# Shaping a nanobody against ApaG

The target is the Co2+/Mg2+ efflux protein ApaG from a Marinimicrobia bacterium, possibly a single domain of it.

Target sequence: MKNNVIITVKSKYLADKSLPQKSYFLFSYKVNILNKRADSVRLISRYWNIIDGDGNNEDIYGPGVVGQQPWIKKNERFEYTSYCPLKTPIGKMGGAFQMTKDEIEFFDVPILHFELAANQELN

The binder is a nanobody with three binding loops, CDR1 to CDR3.

Starting sequence: DVQLVESGGGLVQPGGSLRLSCAASGRTLDTYSFGWFRQAPGKEREFVVAILMGGVTRDAVSLEGRFTISRDNAKNTVYLQINSLRPEDTAVYYCASTDGLHFERLEEPEYYDYWGQGTLVTVSS

A model of the two together, with the target as the first chain:
């Protein structure tokens, strides 16, 4: 498939910032956006779908990412880190970025769901 | 319920520094996220900086890292350190709190349930 905007995400469990006894499991996720189009694109808004280990579902919409709406030039990368709390030690996250090349026509770039998982202990 | 009282505002000179305090009561500080907002006369409240439950911080990009949030759970207090003060930093500064946990929503005033009454910072011109 010729997807000319490539999104990759790496997630990490933040044990030192989590409180498992209070059902608070914090993950970081680092998003890398590579523009392989011939033109520049601007990230306008984000959508995230978050599903925890109990099946609870949450949708988050908003302008930009981490307070920014970057223009990304041909073959340029834009990278940022954000954070996701879960009430369970495992869950998943996915969504889409809305982008534009001309601020007139807009298109979505999907982000396939990726896993959020805390380390398991064997007893 | 959470109650918030800001203090530490006053008149400062450009280039100076100031530390604001937000005393929280009603619940333990470590179960809430906190934010600092500011409002100049005739303008909308503007996001400054926030700290998530668990200690991750988020700051407004436009403020160029001059504003730092911290928390002291033993004193049930959240702080705002303001460095390199400029005349445009003149505003009423508000502390706010939420039991919400989403980093992605910390810049939204609507996400916060409890607000202090504010403390005025005036930077001489």

The site spans target strands carrying Tyr29, Arg46, Glu58, Ile60 and Ser82 to Pro85, along with loop residues such as Lys17, Lys22 and Tyr24. Numbering runs sequentially along each chain and follows no antibody scheme. Every structure and every effect on binding here is a computed estimate, and nothing has been measured. Each candidate edits the binder and is compared with the parent sequence, the best design up to that point.

## CDR3 along the target's strands

How does Phe103Tyr look for binding? Promising: predicted binding improves, and this candidate becomes the parent sequence. The CDR3 ring lies against the target's Ser82 and Tyr83 both before and after. Tyrosine keeps the flat aromatic surface and adds a hydroxyl, which may suit a partly polar setting, though no new contact explains the gain.

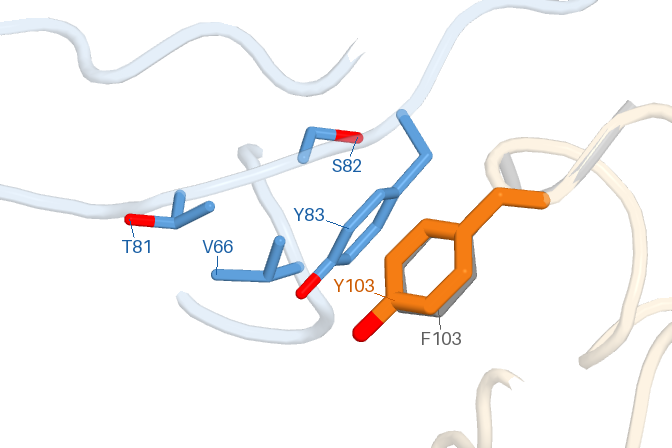
Phe103Tyr, with the old side chain in gray, the new one in orange, and target residues including Ser82 and Tyr83 in blue. Each close-up shows one of several predicted models, with close polar atoms joined by dashes; the discussion ignores those that don't recur across predictions.

Does Thr31Val/Leu101Gln/His102Lys sacrifice binding strength? Yes, the prediction is weaker, and the edits are dropped. Binder positions 31 and 101 keep their respective target neighbors, Lys22 and Tyr24. In CDR3, His102 hydrogen-bonds to the target's Glu58 and rests against Ile60 and Pro85, whereas lysine forms a salt bridge to Glu58 and leaves the other two. The charge pair may not repay that lost nonpolar contact, although any of the edits could contribute.

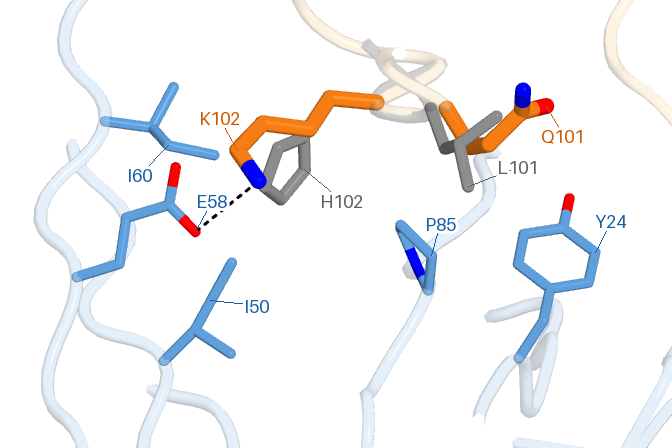
His102Lys and Leu101Gln near the target's Tyr24, Glu58, Ile60 and Pro85.

Should I worry that Gly54Leu/Tyr103Arg might wreck binding? Yes, binding is predicted to worsen greatly, with no reliable placement on the target. In the parent sequence, Gly54 of CDR2 only grazes the target's Lys17. Leucine adds bulk there, while arginine trades the ring beside the target's Tyr83 for a flexible, charged chain. Either could be responsible.

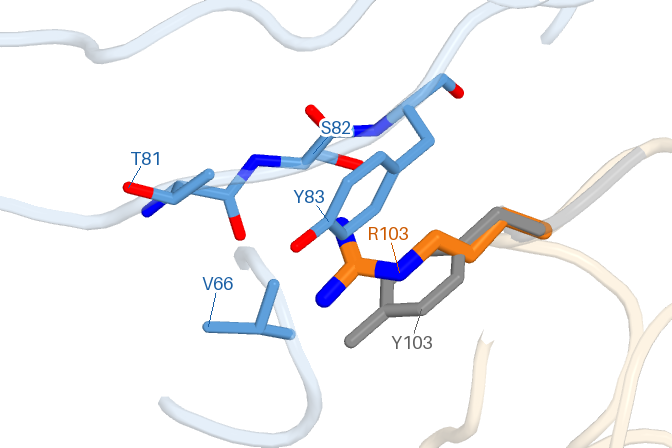
Tyr103Arg laid onto the parent's pose, beside the target's Ser82 and Tyr83.

Would Leu101Ile bind more weakly than the parent sequence, or more strongly? More weakly, the prediction says. Isoleucine keeps leucine's contact with the target's Tyr24 and also reaches Pro85 and Lys87, but the binder's His102 loses its hold on Pro85. Branching close to the backbone may disturb this neighbor, so extra contacts need not mean a better design.

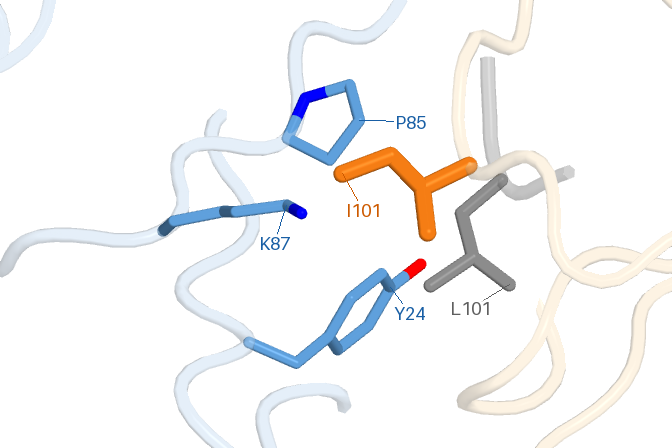
Leu101Ile among the target's Tyr24, Pro85 and Lys87.

## Where CDR2 and CDR3 meet the target

How does binding shift, if at all, with Leu52Trp/Tyr103Thr? It is predicted to fall sharply, and no dependable complex emerges. Leu52 in CDR2 sits against the target's Leu26, where tryptophan may be too large. Threonine, meanwhile, offers much less surface to the target's Ser82 and Tyr83 than tyrosine does. The two effects cannot be separated.

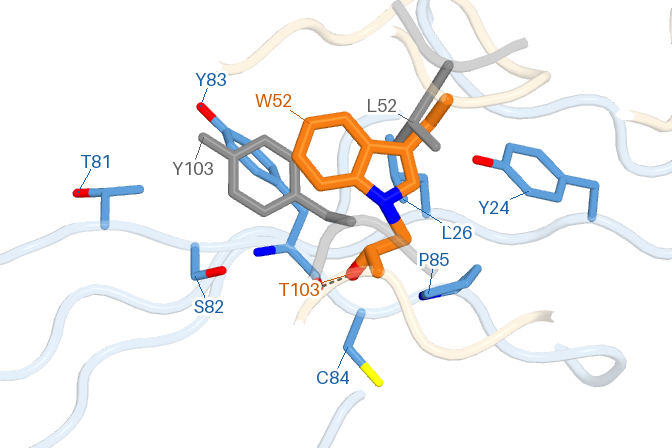
Tyr103Thr and Leu52Trp with the target's Tyr24, Leu26, Ser82 and Tyr83.

What is the outlook for Tyr103Phe/Glu104Tyr? Very poor: predicted binding deteriorates badly, and the binder's position becomes uncertain. Phenylalanine simply restores the starting residue, which does allow a modelled complex, so suspicion falls on Glu104Tyr. The CDR3 glutamate forms a salt bridge with the target's Arg46 and hydrogen bonds with Tyr29 and Ser82. A bulky, neutral ring cannot reproduce that arrangement.

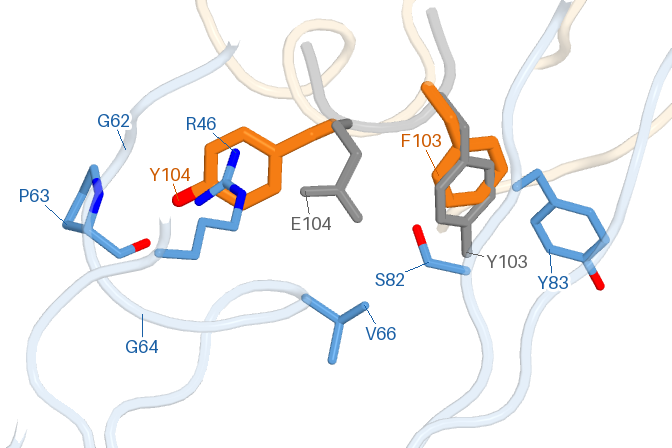
Glu104Tyr and Tyr103Phe laid onto the parent's pose, near the target's Arg46, Ser82 and Tyr83.

Does Gly55Lys/Val56Leu/Tyr103Arg give up binding strength? Yes, a great deal in the prediction, which finds no trustworthy arrangement. In the parent's CDR2, Gly55 skims the target's Lys17, and Val56 touches Lys17 and Tyr83. A new lysine could repel Lys17, and leucine could crowd the spot. Arginine at 103 again accompanies a large loss, but it is never tested alone.

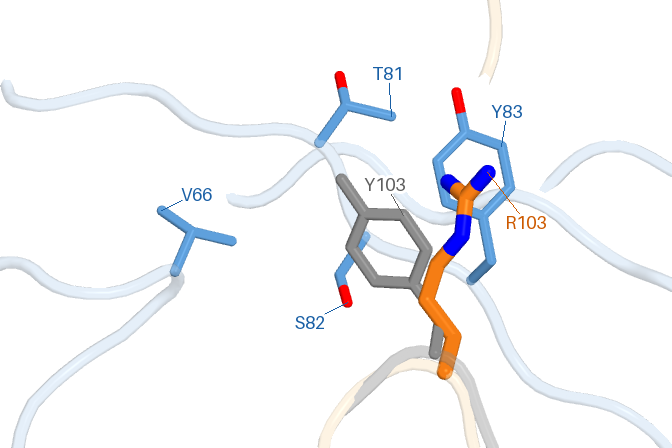
Tyr103Arg laid onto the parent's pose, with the target's Val66, Ser82 and Tyr83.

Is there reason to fear that Gly100Asn/His102Gln spoils binding? No, it is expected to enhance it, and both edits enter the parent sequence. Asn100 brushes the target's Lys87, where glycine has no lasting partner. Gln102 preserves histidine's hydrogen bond to the target's Glu58 and its contact with Ile60 and Pro85, while adding a hydrogen bond to the Pro85 backbone. Its amide, able to both donate and accept, plausibly suits this mixed surface.

Elsewhere, the binder's Arg105 gains a salt bridge to the target's Glu58, Glu104 reaches Trp48, and the Gly54 backbone bonds to Tyr24. The binder's Leu101 and Val61 lose contact with Tyr24 and Gln68, respectively. Neither edit can take sole credit.

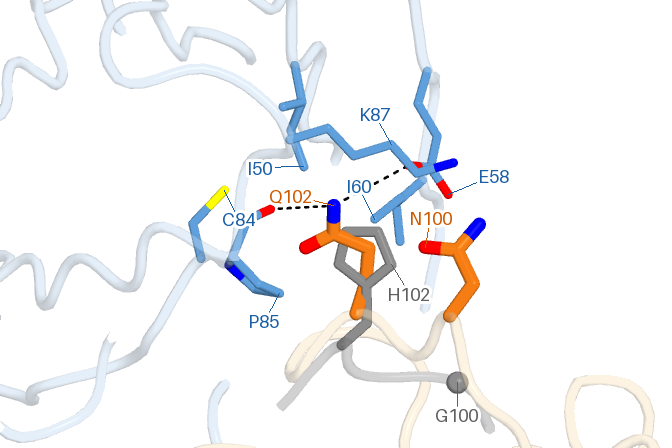
His102Gln and Gly100Asn beside the target's Glu58, Ile60, Pro85 and Lys87.

Would Leu52Ile bind more loosely or more tightly? Much more loosely, according to the prediction. Both isomers only graze the target's Tyr24 and Leu26, so direct contacts do not explain the drop. Nearby, the backbone hydrogen bond to Tyr24 passes from the binder's Gly54 to Met53, and Leu101 gains contact with Tyr24 and Pro85. The binder's Val56 leaves Lys17, and Gln102 loses its bond to the Pro85 backbone, suggesting a subtle resettling of both loops.

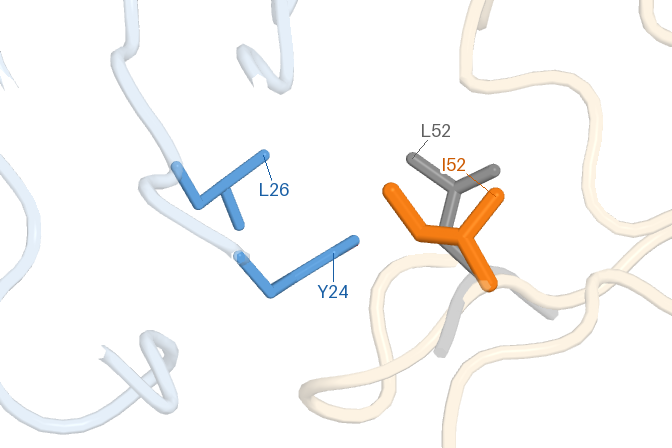
Leu52Ile next to the target's Tyr24 and Leu26.

## The patch around Arg46 and Glu58

Which way does binding move with Asn100Gly/Gln102Asn? Steeply downward in the prediction. Glycine gives up the faint contact with the target's Lys87. Asn102, one carbon shorter than glutamine, loses Glu58 and Pro85 and scarcely reaches Ile60. The whole binder shifts, and its Glu104 loses the hydrogen bond to the target's Tyr29. Since earlier parents tolerate Gly100, insufficient reach at 102 is the likelier cause.

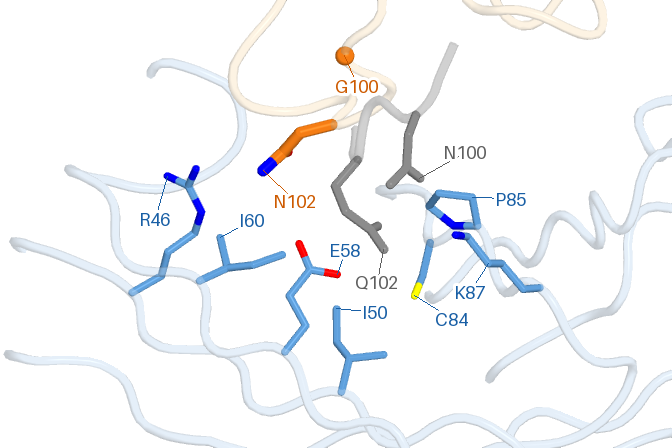
Gln102Asn and Asn100Gly near the target's Glu58, Ile60, Pro85 and Lys87.

How do the prospects look for Met53Leu/Glu104Asp/Arg105Gly? Poor, with a large predicted loss of binding. In CDR2, Leu53 retains the target's Leu19 and Tyr24 but loses Lys22. Asp104 still pairs with the target's Arg46, yet no longer bonds to Tyr29 or Ser82, suggesting that charge without length is insufficient. Gly105 forfeits arginine's salt bridge to the target's Glu58, its hydrogen bond to the Asp59 backbone and its contact with Ile60. Any of these losses could matter.

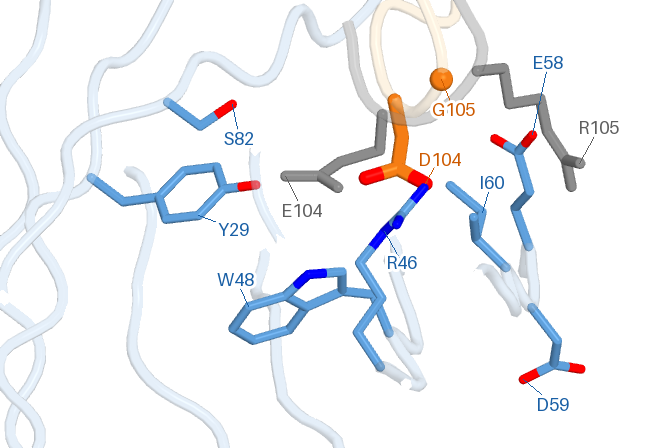
Glu104Asp and Arg105Gly with the target's Tyr29, Arg46, Glu58, Ile60 and Ser82.

Does Glu104Pro cost binding strength? Yes, the predicted cost is large, and the binder finds no convincing position. Proline has no carboxylate for the target's Arg46, Tyr29 and Ser82, and it constrains a stretch of binder backbone that hydrogen-bonds to Arg46. This lone edit strongly supports a central role for the glutamate.

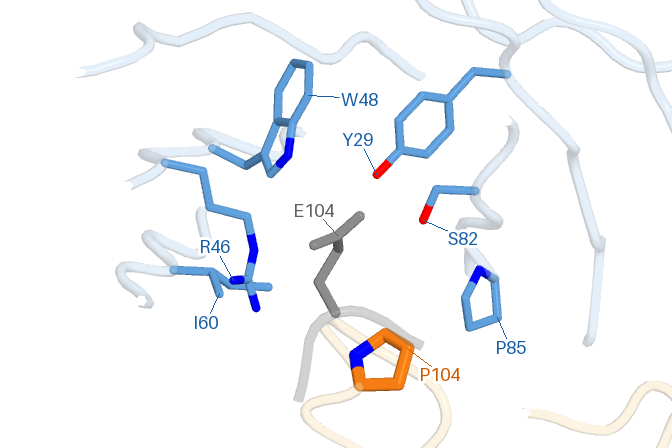
Glu104Pro laid onto the parent's pose, among the target's Tyr29, Arg46, Trp48 and Ser82.

## CDR1 and the surface around Tyr24 and Tyr83

Might Tyr32Asp ruin binding? No, it seems to leave predicted binding about where it is, and the parent sequence stays. Neither residue at this CDR1 position makes sustained contact with the target, which probably explains the tolerance. The binder's Gly54 loses its backbone bond to the target's Tyr24 without evident penalty.

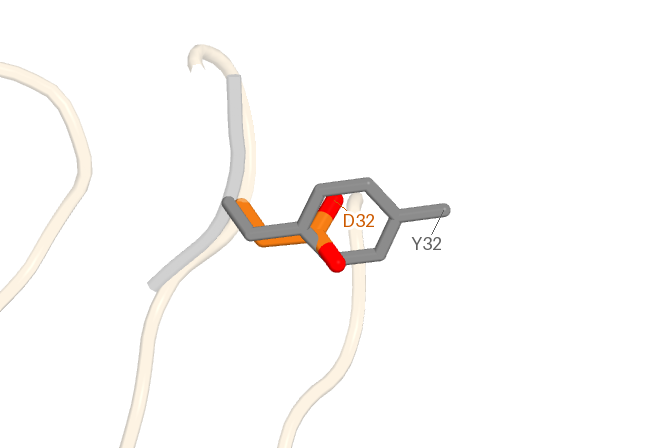
Tyr32Asp, with no target residue close enough to be drawn.

Would Tyr103Asn be a weaker binder or a stronger one? Far weaker, as modelled. Asparagine hydrogen-bonds to the target's Ser82 and the Tyr83 backbone and still touches Tyr83, while the binder's Gln102 loses its bond to the Pro85 backbone. The new polar bonds apparently cannot replace the broad surface of an aromatic ring.

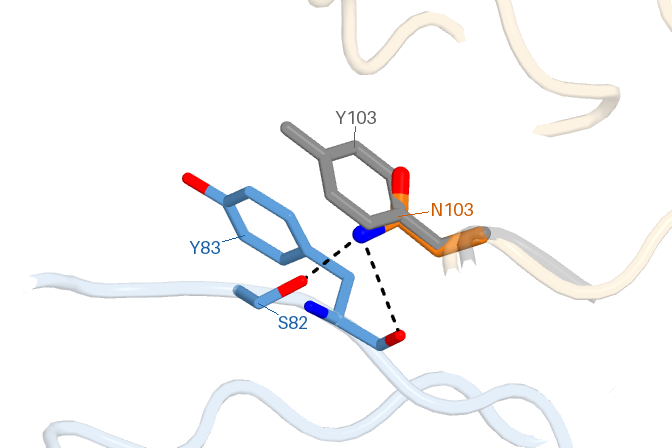
Tyr103Asn against the target's Ser82 and Tyr83.

What happens to binding with Leu52Ile/Leu101Asn/Pro109Leu? It shifts upward in the prediction, and all three edits pass into the parent sequence. Ile52 now settles against the target's Leu26. Asn101 lies against the target's Tyr24, whereas leucine only skims Pro85. Position 109 in CDR3 stays clear of the target, so any effect is presumably indirect.

As with Leu52Ile alone, the binder's Met53 takes over the backbone bond to Tyr24, and Gln102 loses its bond to the Pro85 backbone. Because that lone edit fares badly, the value of isoleucine seems to depend on its companions.

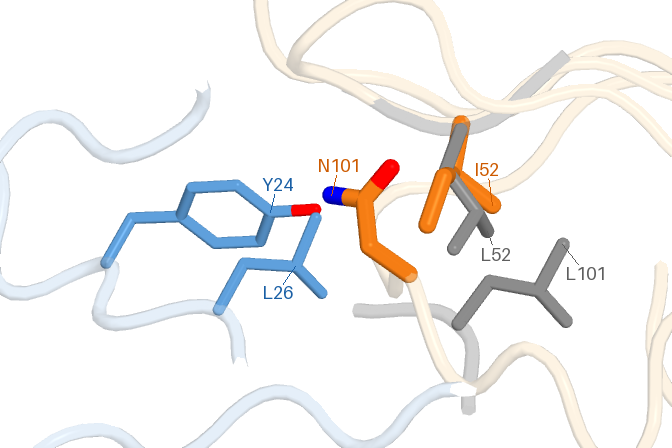
Leu52Ile and Leu101Asn beside the target's Tyr24 and Leu26.

How does Tyr103Glu/Glu107His look? Bleak: predicted binding declines heavily. Like asparagine, Glu103 hydrogen-bonds to the target's Ser82 and the Tyr83 backbone. Position 107 in CDR3 remains at the fringe of the target's Arg46, though it loses its complementary charge. The missing ring is the likelier culprit, but this candidate does not isolate it.

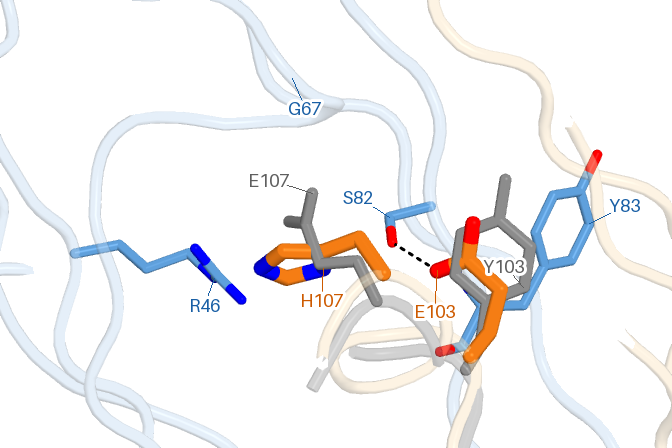
Tyr103Glu and Glu107His near the target's Arg46, Ser82 and Tyr83.

Is binding strength sacrificed by Thr31Gln/Gly54Gln/Val56Met? Yes, and the predicted loss is large. Gln31 in CDR1 loses the target's Lys22, while Met56 keeps valine's partners, Lys17 and Tyr83. Gln54 reaches the target's Lys17, Tyr24 and Leu26 and hydrogen-bonds to Tyr24. However, the binder's Ile52 loses Leu26 and Met53 loses its backbone bond to Tyr24, so the added bulk may displace useful contacts.

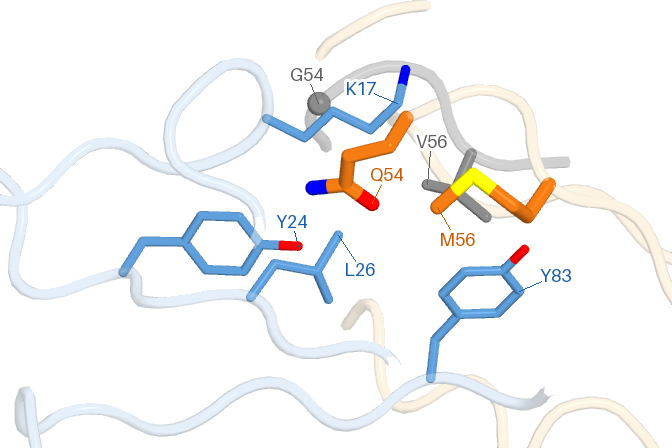
Val56Met and Gly54Gln with the target's Lys17, Tyr24, Leu26 and Tyr83.

## What ApaG asks of a binder

The best design overall carries Leu52Ile/Gly100Asn/Leu101Asn/His102Gln/Phe103Tyr/Pro109Leu. It is predicted to bind far better than the start, with a confidently modelled interface.

Final sequence: DVQLVESGGGLVQPGGSLRLSCAASGRTLDTYSFGWFRQAPGKEREFVVAIIMGGVTRDAVSLEGRFTISRDNAKNTVYLQINSLRPEDTAVYYCASTDNNQYERLEELEYYDYWGQGTLVTVSS

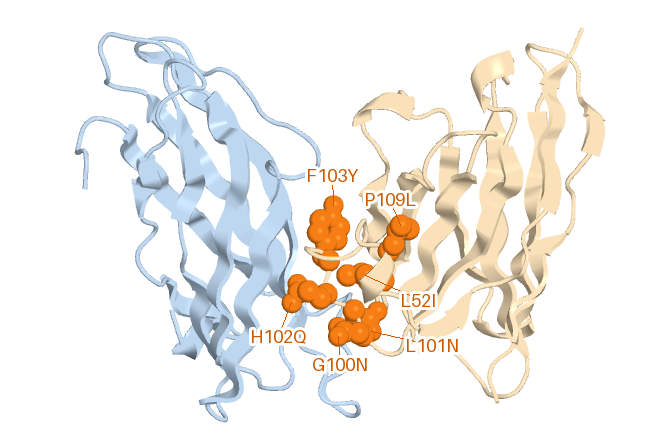
The final complex, with the target pale blue, the binder pale orange, and side chains that differ from the start as orange spheres.

The predictions favor an interface carried by binder positions 102 to 105. At 102, they favor glutamine, which is long enough to hydrogen-bond with the target's Glu58 while resting against Ile60 and Pro85. Position 103 wants an aromatic ring, preferably tyrosine, against the target's Ser82 and Tyr83. Position 104 wants glutamate to link the target's Arg46, Tyr29 and Ser82. Arg105 complements the target's Glu58, although it is never edited alone.

Around this core, the favored design sets the binder's Thr31 against Lys22, Ile52 against Leu26, Met53 and Asn101 against Tyr24, and Val56 against Lys17 and Tyr83. The predictions argue against removing the ring at 103, shortening the side chains at 102 or 104, and adopting Ile52 without its accompanying edits. Added bulk at 52 and 54 to 56 also looks unfavorable, though it is only tested alongside other changes.